# Reading a minibinder interface with a DUF1540 protein, edit by edit

The target was a DUF1540 domain-containing protein from Flavobacterium: MKKCPNNDSKNSNEVIGYYNKDGILIYLDSSSKSNLSRNNARLSATCETKECTNWTGKECSIPSKILNNIKNTIIYNSENCIIRDKCRWYYQEGIKICKVCPVIK

The starting design was an 87-residue minibinder: GKFGALSKKEEKKFEEDAKKMAKKVVKDNNGDEKKATEQSNRLLPRFFYRNLKDYDIDTQIRIVITFVKAFNKYYAKEIKKYKKKHQ

The predicted pose of the binder on its target:
Amino acid sequence: MKKCPNNDSKNSNEVIGYYNKDGILIYLDSSSKSNLSRNNARLSATCETKECTNWTGKECSIPSKILNNIKNTIIYNSENCIIRDKCRWYYQEGIKICKVCPVIK
Amino acid sequence: GKFGALSKKEEKKFEEDAKKMAKKVVKDNNGDEKKATEQSNRLLPRFFYRNLKDYDIDTQIRIVITFVKAFNKYYAKEIKKYKKKHQ
């Protein structure tokens, strides 16, 4: 089951990382160090597919929308994301979405 | 749906913020485009982290589009002005 990397919903079950004061996402190396209640957390949840308002009927509309509108302006280092192998956005767009993922939360 | 619901007043504010940042990075770096770009890459994460948190995802995308368009426009203008002025 795929994970959504952008979800501050009640269904959040993992922390991807924490933003520092400069807005840089500092990625966790494991979920064992996570604290879901921190207000600077980047959260993930189960991708709800057809139950999600962003579902087109076949895919999530968000990653392509980001890439089509935000070109090469901000590039984050996203070397170590604990959900990458199950990430809906990564599945659809590959590593290029990870480079801008931290901007949209 | 309610996609990218950003008021005209908010839109103009983000455009003005982008203009200010563009001018700042060019001035701080005396028109050196490589250094100005490096500075913007440090400032943009902080700006977006502080300013996007109260908006839904569709509005956040709209704000980033608005900001980036204005930033790129004024950045190019400011670089051009510095090169002409300091030839």

The site was a largely hydrophobic surface with polar edges. Binder helix 2 laid L44, P45, F48 and Y49 across a patch that included target G23, I24, I74, Y76 and V103, while binder R46 paired with target D22. Helix 3 ran I57, I61, V64 and V68 along target I62, I66, I70, T73 and I104, with binder D58 and Q60 supplying polar contacts. All structures and binding outcomes here were computed, and none was measured.

## 1. L44K, R46Y, F48Y and I61E

For L44K, R46Y, F48Y and I61E together, the model expected binding to fall sharply. The mutant could not be placed reliably, so only the old contacts were informative. Binder L44 and F48 had covered target I74, binder I61 had sat against target I66 and I104, and binder R46 had formed a salt bridge with target D22. Putting charges on greasy surfaces while removing an ion pair was probably costly, though no single edit could be blamed.

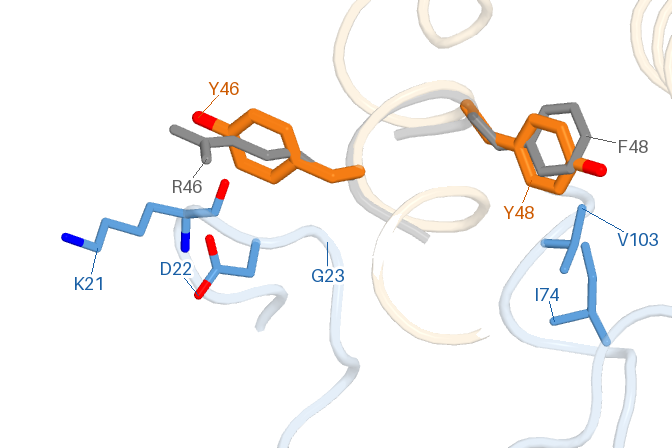
R46Y and F48Y are laid onto the earlier pose near target D22, I74 and V103, with old side chains gray, new ones orange and target residues blue. In every panel, a dashed line is a polar contact in that particular model; the description keeps to bonds found in a majority of the models.

## 2. F48K and V68I

Next to the best design so far, still the starting one, the F48K and V68I mutant was predicted to bind far worse. No trustworthy complex emerged. Binder F48 had rested on target I74 and V103, which offer nothing to compensate a lysine's charge. That seemed a likelier cause than one extra carbon at binder position 68, beside target T73.

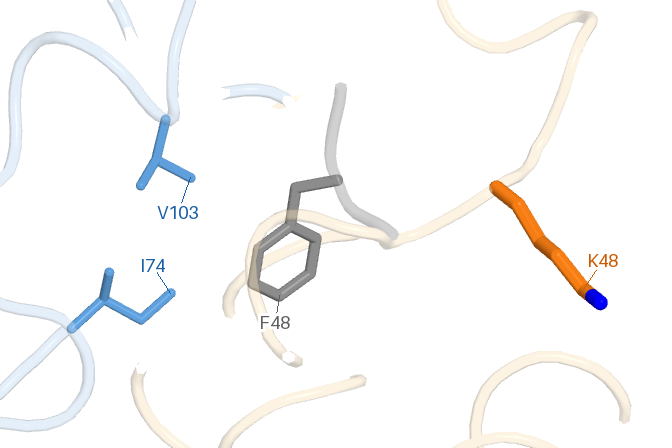
F48K is laid onto the earlier pose beside target I74 and V103.

## 3. F3S and P45D

F3S with P45D drew a prediction of much weaker binding, and the docking became uncertain. Binder F3 had leaned on target K65 from a loop, while binder P45 had nestled against target G23, I24 and Y76. An aspartate there would have to shed water close to the acidic target D22, a plausible penalty, although the loss of the phenylalanine may have contributed.

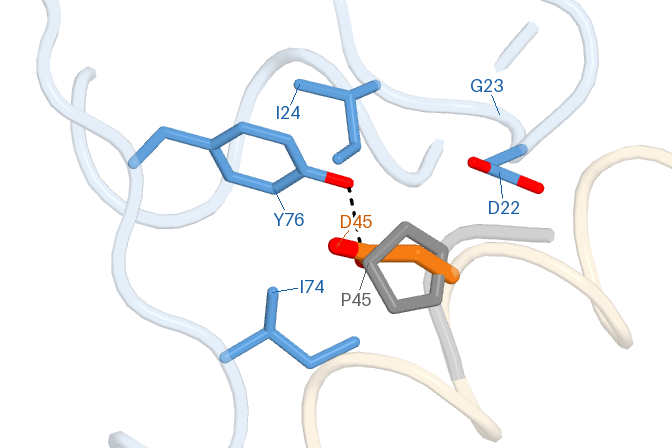
P45D is shown among target D22, G23, I24, I74 and Y76.

## 4. L52M and Q60E

With L52M and Q60E, binding was expected to fall. Binder M52 settled against target V103, which the leucine had only grazed, and binder E60 kept the hydrogen bond to the backbone of target K105. Binder Y49 even gained a hydrogen bond to target N40. The contacts therefore did not explain the decline, though partly burying a new charge at position 60 was one possibility.

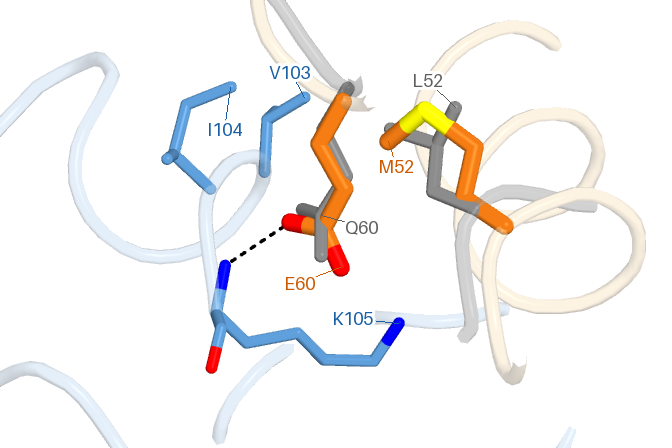
Q60E and L52M are shown with target V103, I104 and K105.

## 5. L52R and I61F

Compared with the best design so far, the L52R and I61F mutant bound far worse in the prediction. It had no dependable binding geometry. Binder L52 had lain at the edge of target V103, and binder I61 against target K65, I66 and I104. Either a charge beside the valine or a bulky ring in the middle of the interface could have been responsible.

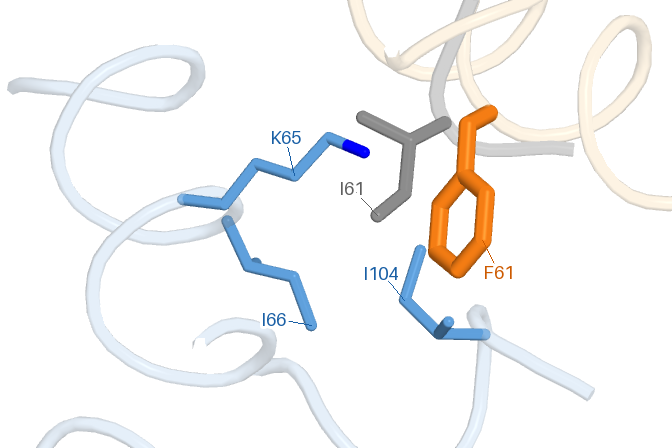
I61F is shown against target K65, I66 and I104.

## 6. N41R and R50T

For N41R with R50T, the computed verdict was no real difference. Binder N41 had brushed target T73, and the arginine merely skimmed target N72, T73 and I75. Binder T50 gave up a faint contact with target K21, and binder L44 slipped off target I74. Both edited positions seemed peripheral in this pose, and neither edit was kept.

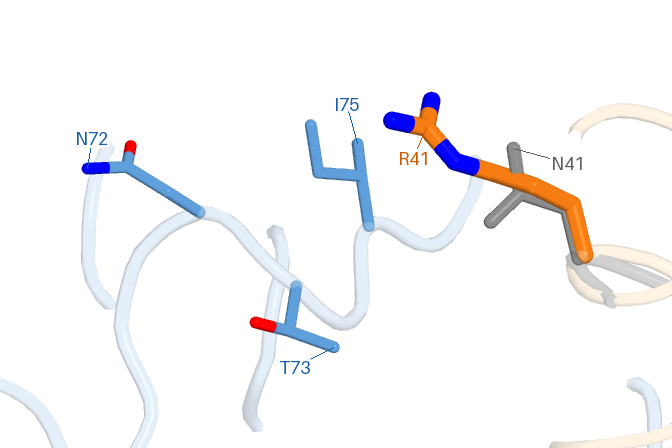
N41R is shown near target N72, T73 and I75.

## 7. K53Q and I61P

For K53Q and I61P, the model expected a steep drop in binding. It found no convincing placement. Binder K53, in a loop, had hardly reached target K105, so suspicion fell on the proline. Within helix 3 it would remove a backbone hydrogen bond and could bend the helix, besides giving up the isoleucine's fit against target K65, I66 and I104.

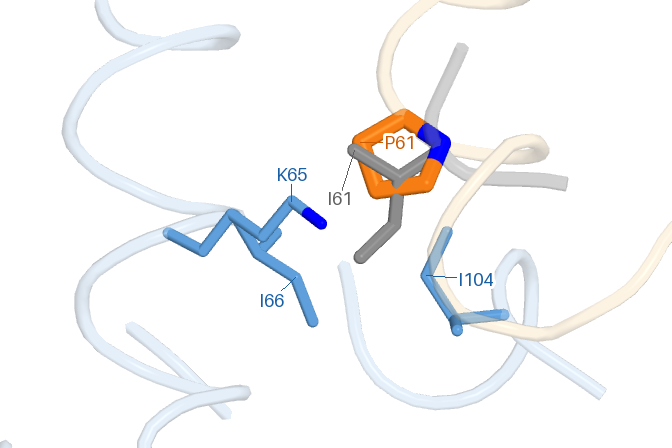
I61P is shown beside target K65, I66 and I104.

## 8. F3L and I61F

Against the best design so far, the F3L and I61F mutant was predicted to bind about equally well. Binder F61 covered target K65, I66 and I104, as the isoleucine had. Target K65 lost its contact with binder position 3 and its salt bridge with binder D58. The ring could evidently be accommodated, which pointed to L52R as the likelier problem in mutant 5. The starting design stayed in place.

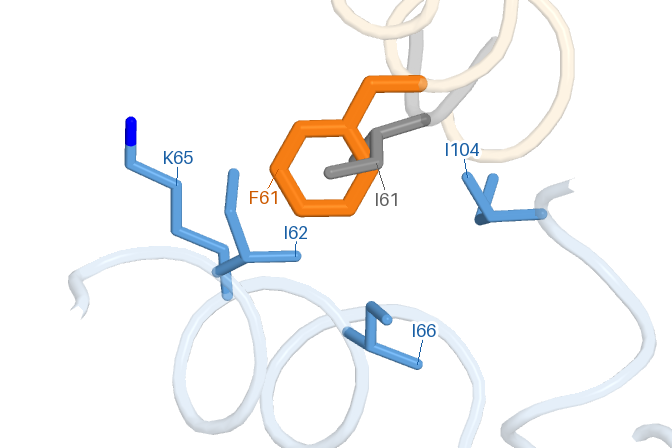
I61F is shown with target I62, K65, I66 and I104.

## 9. F48W and V64E

F48W with V64E came out far worse in predicted binding, with no well-defined complex. Binder V64 had sat on target I70, a poor partner for a carboxylate. Tryptophan at binder position 48 may also have been too large for the space by target I74 and V103. The two effects could not be separated.

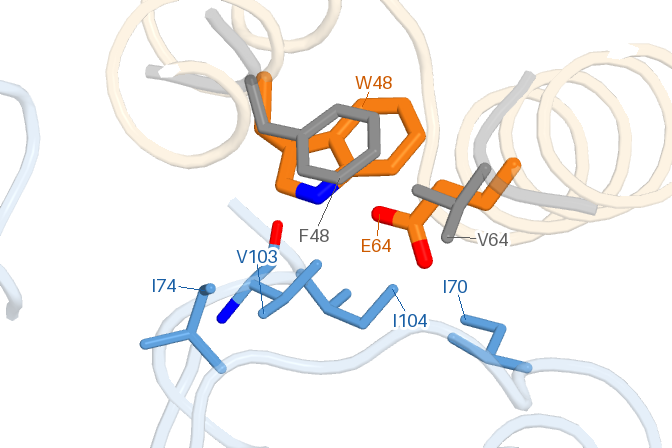
V64E and F48W are shown with target I70, I74, V103 and I104.

## 10. L44F and I57M

With L44F and I57M, the model expected binding to weaken. Binder F44 still lay on target I74. Binder M57 kept target I62 and I104 but traded target W89 for N6, and binder Y49 came away from target K105. Both edits preserved hydrophobicity, so the cost may have come from shape or from methionine's greater flexibility.

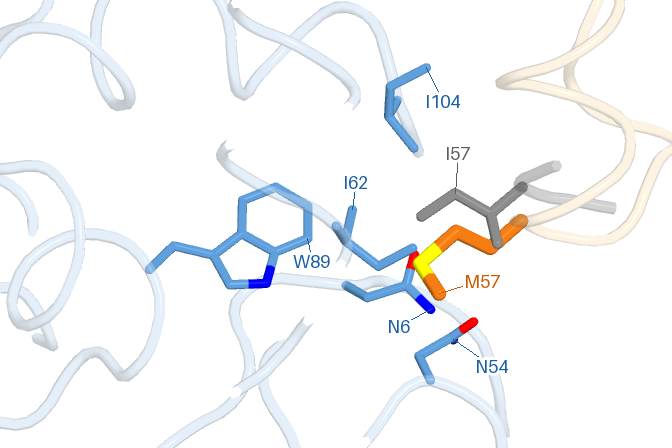
I57M is shown among target N6, I62, W89 and I104.

## 11. F3D and V68S

Beside the best design so far, the F3D and V68S mutant was modelled as a weaker binder. Binder D3 made no lasting contact with target K65, despite the opposite charges. Binder S68 lost the valine's hold on target T73 and only grazed target N69, while binder I61 shifted from target I66 to I62. Each edit removed nonpolar contact, which plausibly accounted for the loss.

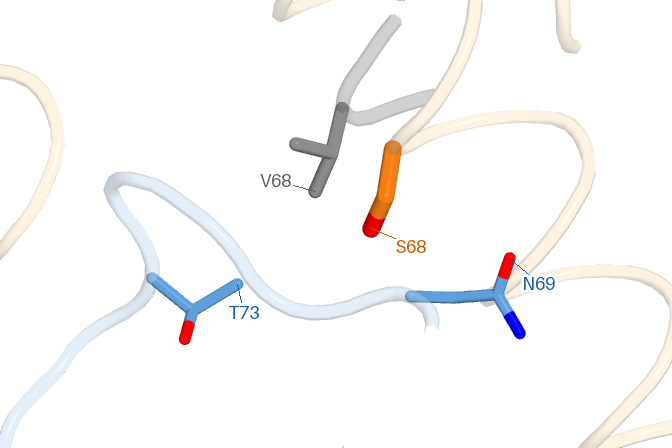
V68S is shown near target N69 and T73.

## 12. P45I and K69Q

For P45I with K69Q, the prediction was better binding. Binder I45 retained the proline's contacts with target G23, I24 and Y76 and extended to target I74. Nearby, binder N41 gained a hydrogen bond to the backbone of target I75, and binder Y49 one to target N40. Binder R46 lost its backbone hydrogen bond to target D22, and binder I57 left target W89.

Binder Q69 only brushed target N69, so fuller coverage by the isoleucine was the more obvious explanation, though it was not tested alone. Both edits were carried forward in the new best design.

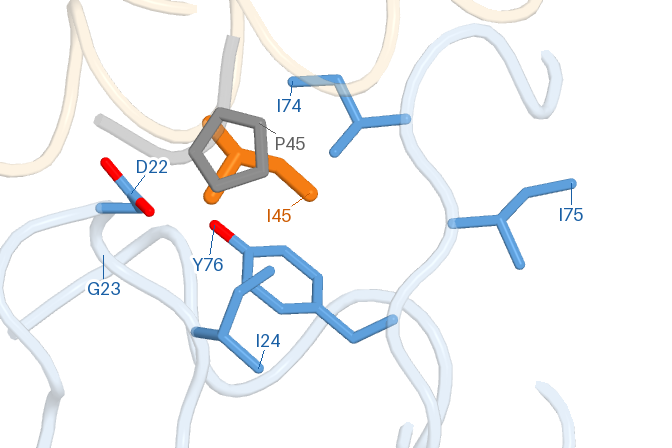
P45I is shown among target G23, I24, I74, I75 and Y76.

## 13. I45K and L52A

For I45K and L52A, the model expected binding to hold. Binder K45 lay along target I24, I74 and Y76 and hydrogen-bonded to the backbone of target I75. Lysine's long hydrocarbon stem apparently stood in for isoleucine, as the short aspartate of mutant 3 could not. Binder A52 lost only a marginal contact with target V103. Neither edit was retained.

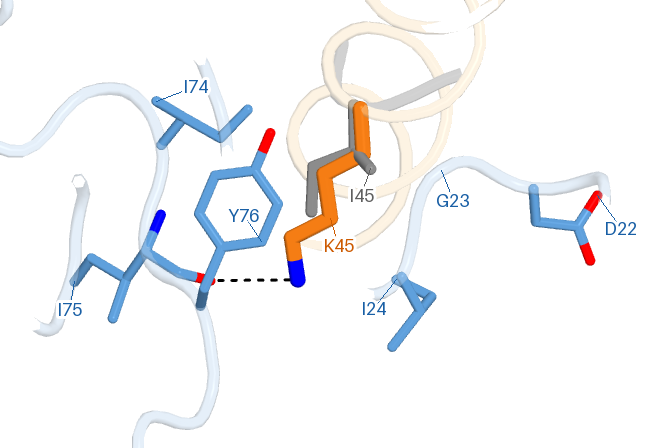
I45K is shown with target I24, I74, I75 and Y76.

## 14. I61S and V64K

Relative to the best design so far, the I61S and V64K mutant was predicted to bind far worse. Its position on the target was unresolved. Binder I61 had been touching target I62, K65 and I104, and binder V64, a helical turn away, target I70. A small hydroxyl group and a charge probably stripped helix 3 of its hydrophobic centre.

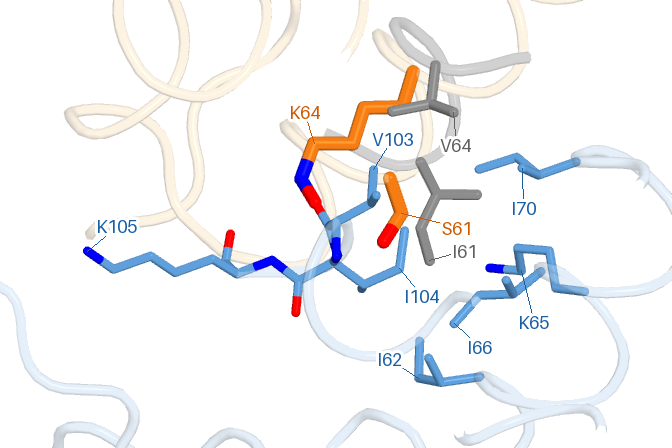
V64K and I61S are shown with target I62, K65, I70 and I104.

## 15. F48L, K53Q, D58N and I61V

F48L, K53Q, D58N and I61V together drew a prediction of stronger binding. Binder L48 kept target V103 but released I74, and binder V61 preserved the isoleucine's contacts. Binder N58 made a hydrogen bond to target N54, which the aspartate had scarcely reached, while binder Q53 just grazed target K105.

Elsewhere, binder I57 regained target W89 and binder V64 added target V103 and I104, although binder Y49 lost its bond to target N40. The smaller side chains may have let the helices seat more closely, but the credit belonged to the set. All four edits were carried forward.

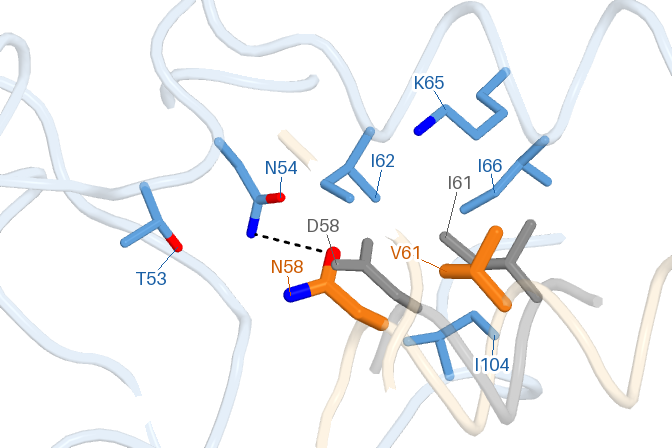
I61V and D58N are shown with target N54, I62, K65 and I104.

## 16. I45L and L48I

With I45L and L48I, binding was expected to fall a long way. Binder L45 held on to target Y76 but lost G23, I24 and I74. Binder I48 still met target V103, yet helix 3 loosened, with binder V61, V64 and V68 losing target I62, V103 and T73 respectively. Since these edits only swapped isomers, the position of the side-chain branch apparently mattered at one or both sites.

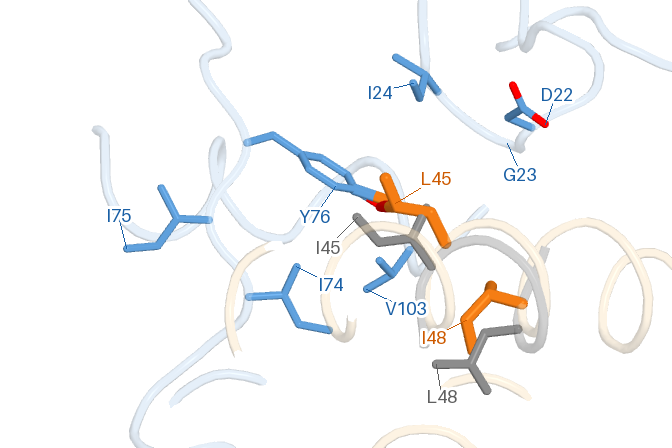
I45L and L48I are shown with target G23, I24, I74, Y76 and V103.

## 17. I57V and V68S

Next to the best design so far, the I57V and V68S mutant had far weaker predicted binding. Binder V57 no longer reached target W89. Binder V68 had by now been seated among target I70, T73 and I74, and the serine engaged none of them steadily. The hydrogen bond from binder N72 to target T73 also went. Together with mutant 11, this suggested that position 68 needed a nonpolar side chain.

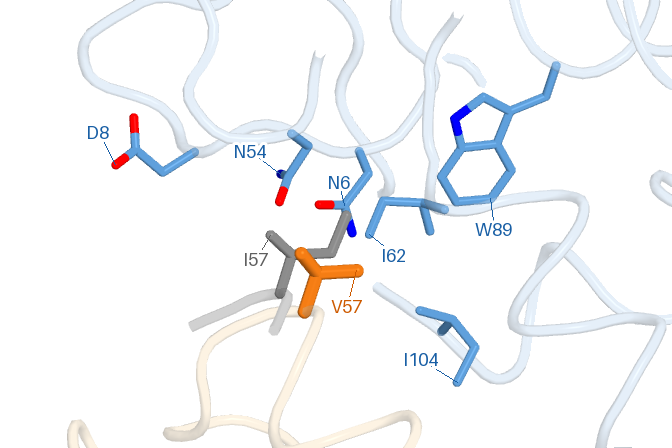
I57V is shown among target N6, I62, W89 and I104.

## 18. I45T, R46Q, L48I and F71Y

For I45T, R46Q, L48I and F71Y, the computed verdict was much poorer binding. Binder T45 touched target G23 and hydrogen-bonded to target Y76 but gave up I24 and I74. Binder Q46 stayed against target D22 without the salt bridge, and binder Y71 lost a slight contact with target T73. Binder I48 kept target V103, but L48I was shared with mutant 16, making it a suspect alongside the lost packing and ion pair.

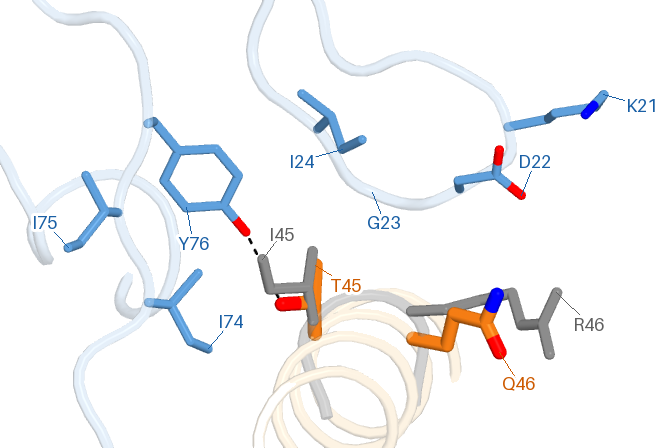
I45T and R46Q are shown with target D22, G23, I24, I74 and Y76.

## 19. F3A and Q53D

For F3A and Q53D, the model expected binding to stay about the same. Binder F3 no longer had a steady partner, and neither did the alanine. Binder D53 formed a salt bridge with target K105, and binder V61 picked up target I66. An ion pair on a loop often barely repays the cost of displacing water, which may be why nothing was gained. The edits were not kept.

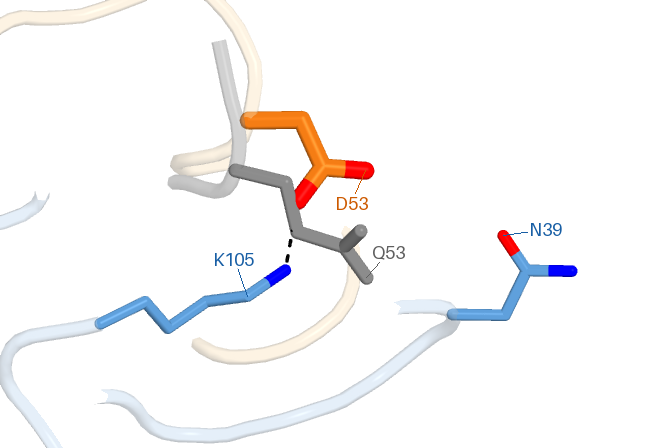
Q53D is shown near target N39 and K105.

## The final design and what the target favored

The best design overall was mutant 15, carrying P45I, F48L, K53Q, D58N, I61V and K69Q: GKFGALSKKEEKKFEEDAKKMAKKVVKDNNGDEKKATEQSNRLLIRFLYRNLQDYDINTQVRIVITFVQAFNKYYAKEIKKYKKKHQ

It was predicted to bind far better than the starting design, and its interface was modelled with confidence.

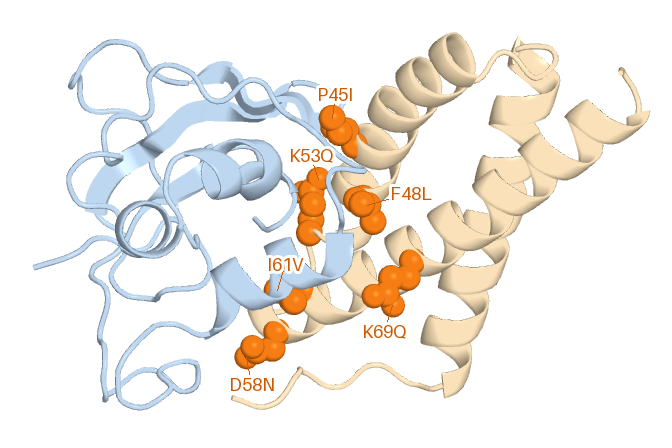
The final complex is shown with the target pale blue, the binder pale orange and the side chains that differ from the start as orange spheres.

The predictions favored a closely fitted hydrophobic stripe on binder helix 3, though edits always came in groups and single-position preferences remain inferences. Binder I57 reached target I62, W89 and I104, and mutants with methionine or valine there fared worse. Binder V61, V64 and V68 covered target I62, I70, I74, V103 and I104. Position 61 accepted valine, isoleucine or phenylalanine.

On helix 2, the predictions favored isoleucine at position 45, spanning target G23, I24, I74 and Y76, with lysine tolerated. They favored leucine at position 48 against target V103, supported by binder L44 and Y49. Around this core, binder R46 paired with target D22, while the neutral binder amides N41, N58, Q60, Q69 and N72 hydrogen-bonded to target I75, N54, K105, N69 and T73 respectively.

The predictions argued against charges at binder positions 48, 61 and 64, serine at 61 or 68, proline at 61, aspartate at 45 and probably arginine at 52. They also cautioned against treating leucine and isoleucine as interchangeable at 45 and 48, or counting on an extra salt bridge at the rim. What they favored most was medium-sized nonpolar side chains of matching shape in the centre, with hydrogen-bonding groups around the edge.